# Minibinder design against an HTH hxlR-type domain-containing protein from Bacillaceae

Target sequence: MDQKKICPRFEKALKILNHRWNTLLIFQLLDGPQRYSVIKNQLNISSRVLTERLKELETEEIVLRTVIPSTPVVIEYELTEKGYALAPVLKAIEQWSSEWVAITEK

Starting binder sequence: SPILDAIAGLSKREQIAALDEIFAPLDIAYVLTFMHVEDTGSEEAKRRLARIGRVMQELNNRFLKLEAELEAEEAAEEGGNQ

Computed backbone of the complex, before any changes:
């Protein structure tokens, strides 16, 4: 068979990464759990969009929202094991492109 | 900006949609370039990262302005009922 088969799961994974903010959010959270305000300030993203993106990533089980029962209550966002698994994927693309793709200036 | 010039003839809603589509590959490019800088310390890569960041900031500034203008126009149309 000379043709590659297109996997629906692969297409879904690409759609997640090809949605504005998702790659940046995953990258930001590689450093560990962070509060909403920290993420918002570091990405310079509006509250409405950040809330929507975090809900999307939570639904996809890439991000986990943790309520820490302290006084006051602390809410943190962190990558799941699934979310962390995307880091080596991005790294492999970066390494491959550094080795094999020529950057041409005009 | 050539990107902003290219979409300037579209409606505000269409410009917002076009910018949204452009941002996803820029996000990926930014992260990949950031990783390359972390691995190599390359000054050329640092300059490229800064260029990508400036383009993203410029496009985001326009995006936010378009959103605010569209929301204001829609509110004014609805408020005109009273």
């Amino acid at each position: 068979m000379d043709q590659k088969k297109i996997c629906p799961r692969f297409e879904k994974a690409l759609k997640i990464l090809n949605h504005r903010w998702n790659t940046l959010l995953i990258f930001q959270l590689l450093d560990g759990p962070q509060r909403y305000s920290v993420i918002k300030n570091q990405l310079n993203i509006s509250s409405r969009v950040l809330t929507e993106r975090l809900k999307e990533l939570e639904t996809e089980e890439i991000v986990l929202r943790t309520v820490i029962p302290s006084t006051p209550v602390v809410i943190e966002y962190e990558l799941t094991e699934k979310g962390y698994a995307l880091a080596p994927v991005l790294k492999a693309i970066e390494q491959w492109s550094s080795e094999w793709v020529a950057i041409t200036e005009k | 900006s050539p990107i902003l010039d290219a979409i300037a003839g579209l409606s505000k809603r269409e410009q917002i949609a076009a910018l949204d589509e452009i941002f996803a590959p820029l996000d990926i490019a930014y992260v990949l370039t950031f990783m390359h800088v972390e691995d190599t310390g390359s000054e050329e890569a640092k300059r490229r990262l800064a260029r990508i960041g400036r383009v993203m900031q410029e496009l985001n500034n326009r995006f936010l302005k378009l959103e605010a203008e569209l929301e204001a126009e829609e509110a004014a149309e609805e408020g005109g009922n009273q």

All structures and binding outcomes here come from prediction rather than measurement.

## Round 1: F34I

F34I, in the binder's second helix, is computed to be favorable. The starting binder cannot be placed reliably on the target, whereas the mutant settles with I34 against target F27. A compact aliphatic side chain may fit there better than a ring. The mutant becomes the parent sequence.

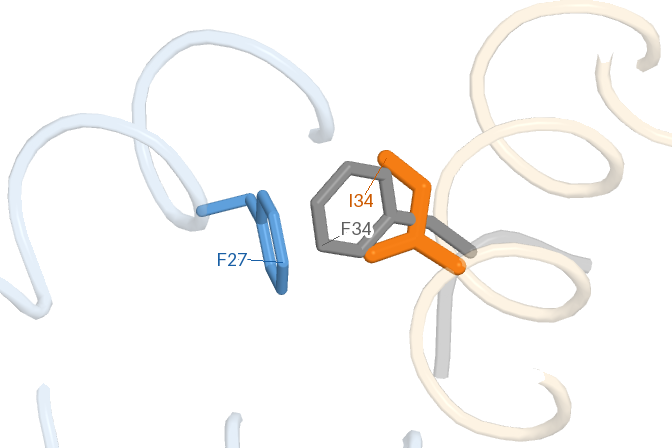
F34I beside target F27, with the old side chain gray, the new one orange and target residues blue. Each close-up shows one of several predicted models, with close polar atoms joined by dashes; only those that persist from model to model count as bonds in the text.

## Round 2: F23L

F23L brings a predicted gain and is kept. Both side chains lie against target loop residue R20. Binder A24 shifts from target H19 to R20, while binder N60 and L64 reach target W21 and S46, suggesting that the smaller leucine lets the binder seat more closely.

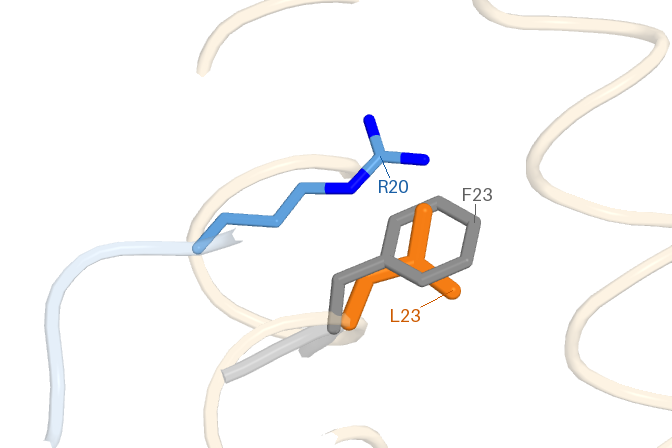
F23L with target R20.

## Round 3: D27Q, N60H, L64V

With D27Q, N60H and L64V, the binder is predicted to bind far more weakly, and no dependable pose remains. In the parent sequence, D27 hydrogen-bonds to the target's W21 backbone, N60 to target R20 and the N44 backbone, and L64 meets target S46. Any of these substitutions could be responsible.

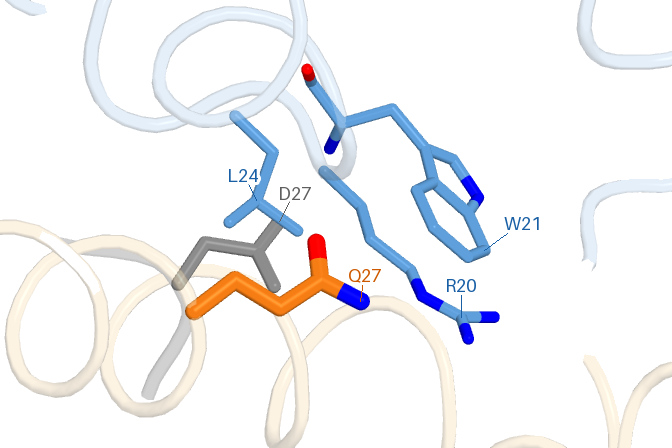
D27Q overlaid on the earlier pose, with target R20, W21 and L24.

## Round 4: D27E

The predicted effect of D27E is negative. Glutamate preserves the hydrogen bond to the target's W21 backbone and the contact with L24, and adds a salt bridge to R20. However, binder A24 loses target R20, and binder L64 and E67 lose target S46. The extra methylene probably displaces the binder.

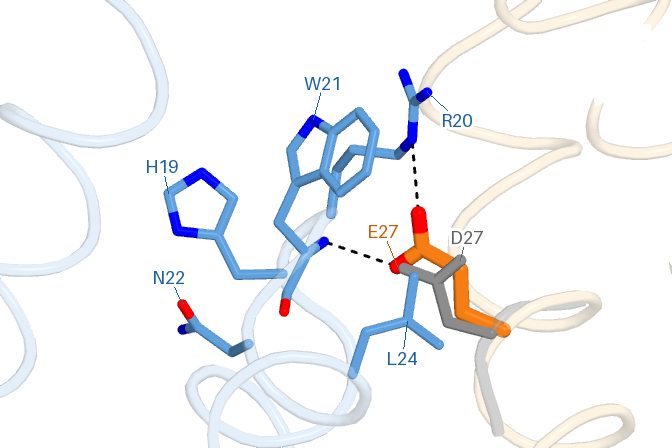
D27E with target H19, R20, W21, N22 and L24.

## Round 5: I16M

I16M is predicted to bind more tightly and joins the parent sequence. I16, on the second helix, has no stable target contact, and the longer methionine only grazes target R48. So faint a contact does little to explain the result.

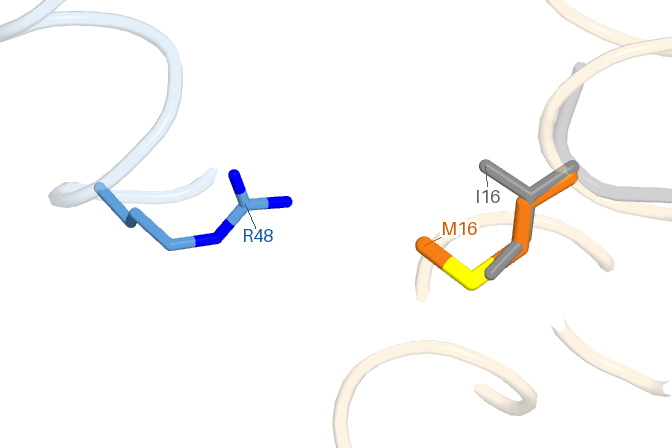
I16M near target R48.

## Round 6: L32V, R48M, F63Y

Together, L32V, R48M and F63Y give a predicted loss. Shortening binder L32 trades target L90 for E94 while retaining I93. Binder position 48 has no lasting contact either way, and Y63 hydrogen-bonds to target R48 and rests on V49. Binder D27 replaces D20 as the salt-bridge partner of target R20. Poorer hydrophobic coverage is a plausible cause, but no mutation is isolated.

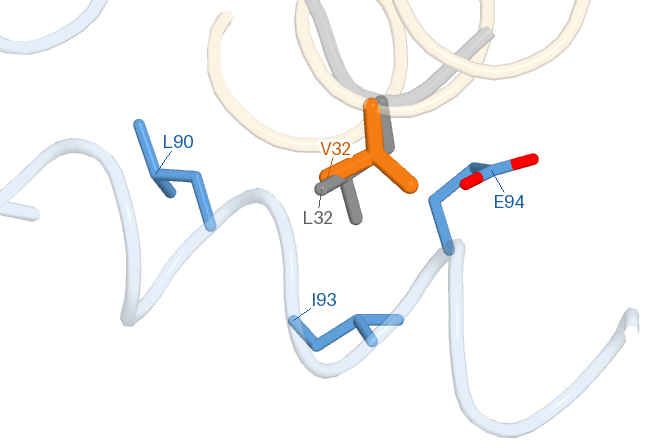
L32V with target L90, I93 and E94.

## Round 7: D27L, N61Y, F63Q

The combination of D27L, N61Y and F63Q is computed to be strongly unfavorable, and the binder's placement becomes uncertain. N61 and F63 touch the target only lightly in the parent sequence. Leucine cannot reproduce D27's hydrogen bond to the target's W21 backbone, making it a likely contributor.

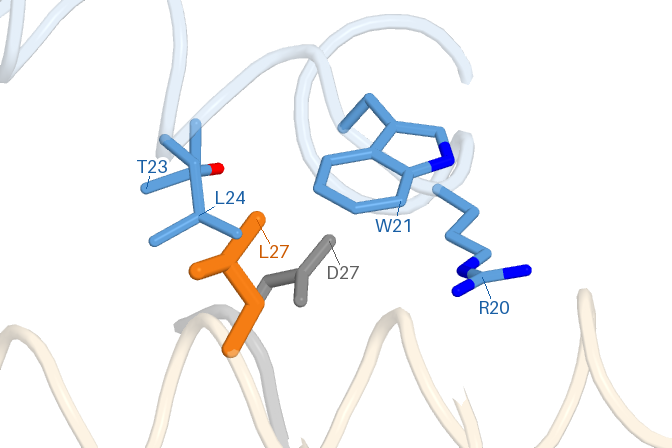
D27L overlaid on the earlier pose, with target R20, W21, T23 and L24.

## Round 8: M35Q

M35Q causes a large predicted loss. M35 lies among target helix residues F27, L90, K91 and E94, and glutamine retains all but L90. Nearby, binder V31 and L32 lose target L24 and L90, respectively, and binder E67 loses its salt bridge to target R48. A polar amide appears ill suited to this hydrophobic patch.

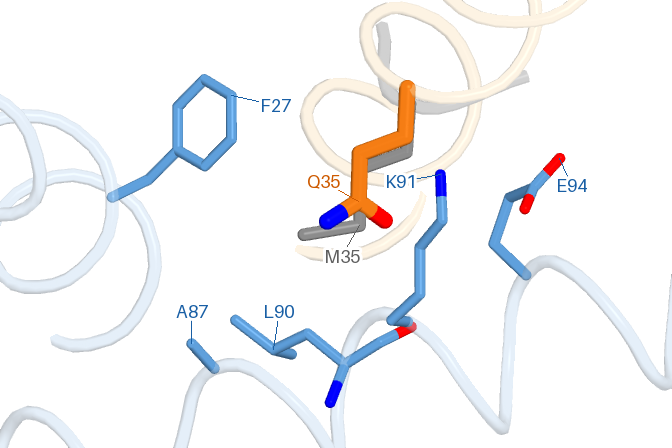
M35Q with target F27, A87, L90, K91 and E94.

## Round 9: D27M

For D27M, the predicted effect is strongly negative. Methionine touches target R20, W21 and L24 but gives up the backbone hydrogen bond, and binder N60 loses its bond to target R20. Together with D27E, this suggests that the site needs a polar group at aspartate's reach.

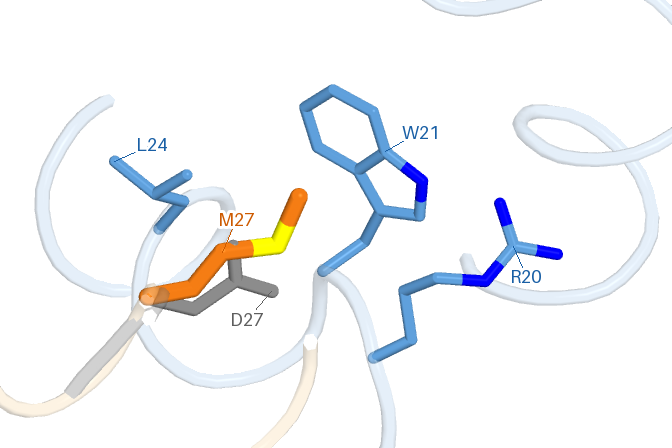
D27M with target R20, W21 and L24.

## Round 10: E44F

E44F, in the third helix, is predicted to weaken binding. The glutamate skims target K106, and the phenylalanine skims E105. These marginal contacts explain little, although a hydrophobic ring may be a poor match for the target's charged tail.

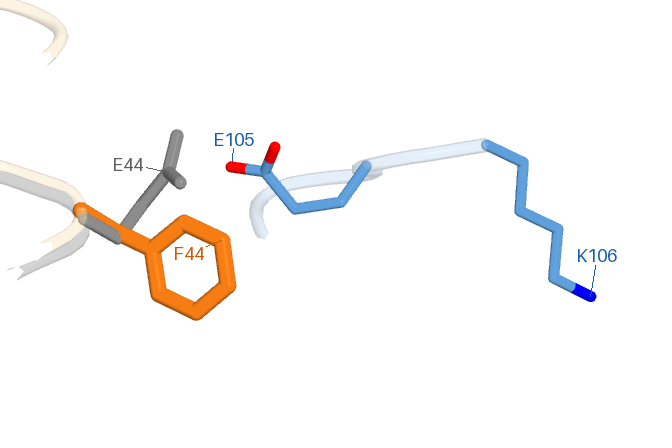
E44F near target E105 and K106.

## Round 11: D27E, L32F, E67Q

A large predicted loss follows D27E, L32F and E67Q, with no trustworthy pose. D27E is already computed to be unfavorable alone. L32F adds bulk where leucine meets target L90 and I93, and E67Q removes the charge that pairs with target R48. Their separate costs are unknown.

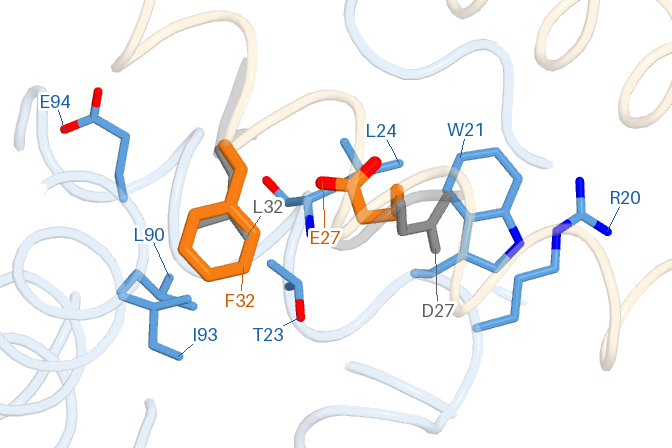
D27E and L32F overlaid on the earlier pose, with target R20, W21, T23, L24, L90, I93 and E94.

## Round 12: L64Y

L64Y is predicted to bind much more weakly. Leucine sits lightly by target loop residues N44 and S46, while tyrosine presses against S46 and hydrogen-bonds to its backbone. Binder N60 and E67 lose their hydrogen bonds to that loop, and target R20 switches from binder D20 to D27. The ring seems to disrupt more than it adds.

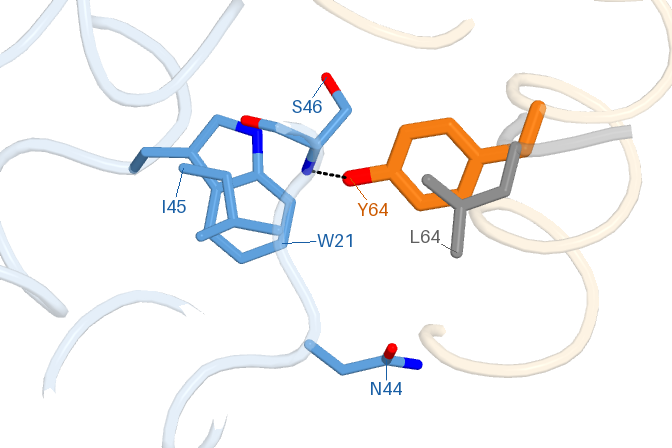
L64Y with target W21, N44, I45 and S46.

## Round 13: D27E, M35Q, L64N

D27E, M35Q and L64N are computed to be highly unfavorable together, leaving the binding mode unresolved. D27E and M35Q each carry a predicted loss alone, so this round says little about asparagine beside target N44 and S46.

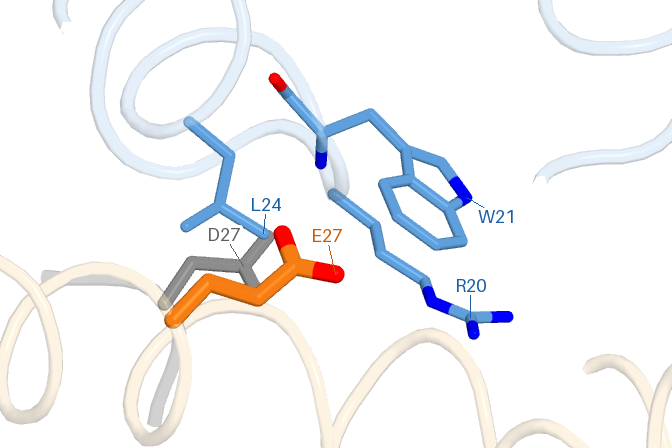
D27E overlaid on the earlier pose, with target R20, W21 and L24.

## Round 14: M35F, D39K, E44R

M35F, D39K and E44R yield a predicted gain, and all are carried forward. F35 retains methionine's contacts with target F27, L90, K91 and E94. D39 pairs with target K91 but sits near the like-charged E94, whereas K39 forms a salt bridge to E94 and a hydrogen bond to Q95. Binder R44 pairs with target E105. Better charge matching may contribute, though this round cannot apportion credit.

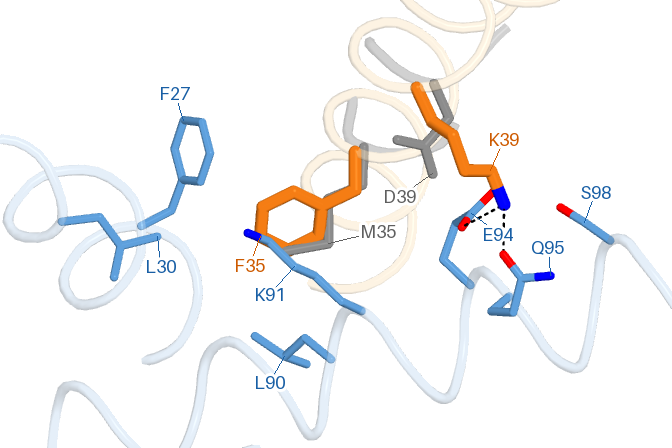
M35F and D39K with target F27, L30, L90, K91, E94, Q95 and S98.

## Round 15: I34Y

The predicted effect of I34Y is sharply negative. Tyrosine still meets target F27, but the distant salt bridge between binder E67 and target R48 disappears. As with the original phenylalanine, a ring here may be too bulky for the binder to seat well.

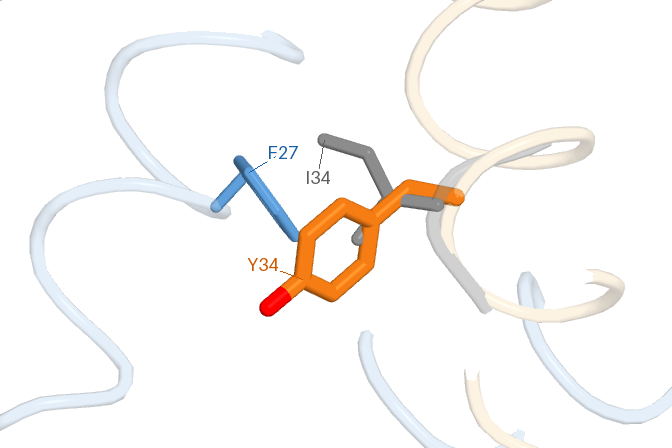
I34Y beside target F27.

## Round 16: K39D

Reverting position 39 with K39D gives a predicted loss. Aspartate regains target K91, but replaces lysine's bonds to target E94 and Q95 with a like-charge approach to E94. Binder R44 and R48 also lose their salt bridges to target E105. This isolates K39 as beneficial in the modelled parent sequence, probably because it complements E94.

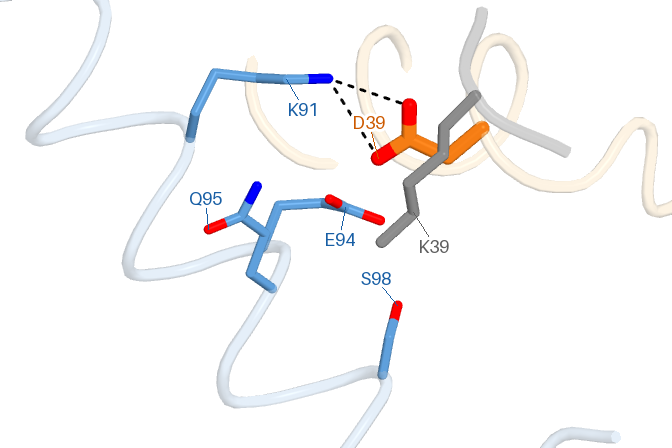
K39D with target K91, E94, Q95 and S98.

## Round 17: V37I, F63Y, E71D

With V37I, F63Y and E71D, the binder is predicted to bind more tightly, and the set is kept. Position 37 makes no persistent target contact. Y63 exchanges a glancing contact with target R20 for packing against V49, and D71 turns a light touch on target R48 into a salt bridge. Target R20 now pairs with binder D27 instead of D20 and loses its hydrogen bond to binder N60. No single mutation can be credited, and F63Y also features in the predicted loss of round 6.

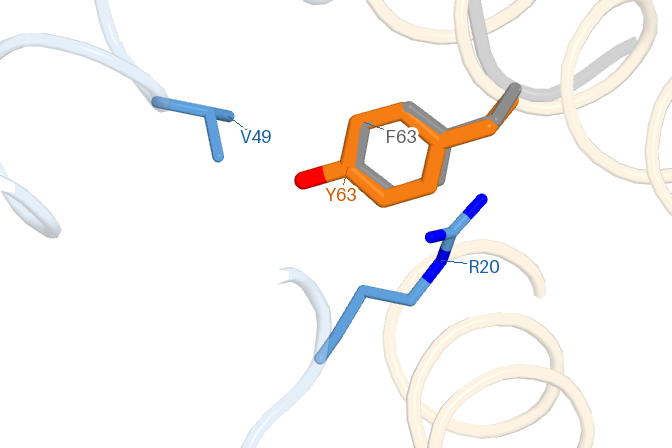
F63Y with target R20 and V49.

## The resulting design

The round 17 design is the best overall, with a confidently modelled interface and far tighter predicted binding than the start. It carries I16M, F23L, F34I, M35F, V37I, D39K, E44R, F63Y and E71D.

Final binder sequence: SPILDAIAGLSKREQMAALDEILAPLDIAYVLTIFHIEKTGSERAKRRLARIGRVMQELNNRYLKLEAELDAEEAAEEGGNQ

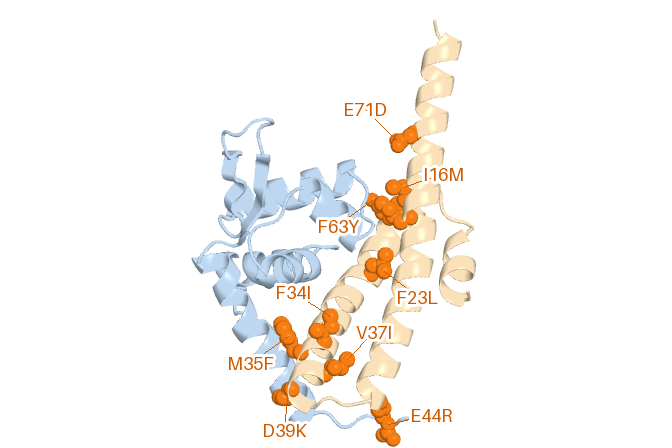
The final complex, with the target pale blue, the binder pale orange and side chains that differ from the start as orange spheres.

## What the predictions favor for this target

The predictions favor a hydrophobic face on the binder's second helix, where I28, V31, L32, I34 and F35 together cover target T23, L24, F27, L90 and I93. Position 34 does best with isoleucine rather than an aromatic ring, while position 35 accommodates methionine or phenylalanine but not glutamine.

At the target's R20–W21 loop, they favor leucine over phenylalanine at binder position 23 and aspartate at 27. D27 hydrogen-bonds to the target backbone, and both a longer acid and a nonpolar methionine are computed to be unfavorable.

Around the edges, the models favor complementary charge: binder K39 faces target E94, binder R48 faces target E105, and binder E67 and D71 face target R48. Only K39 is tested in isolation, and an acid there is best avoided. Near target N44 and S46, they favor keeping the hydrogen bonds from binder N60 and E67, with leucine rather than bulky tyrosine at position 64. As D27E and L64Y show, a new bond can come with a predicted loss when neighboring contacts give way.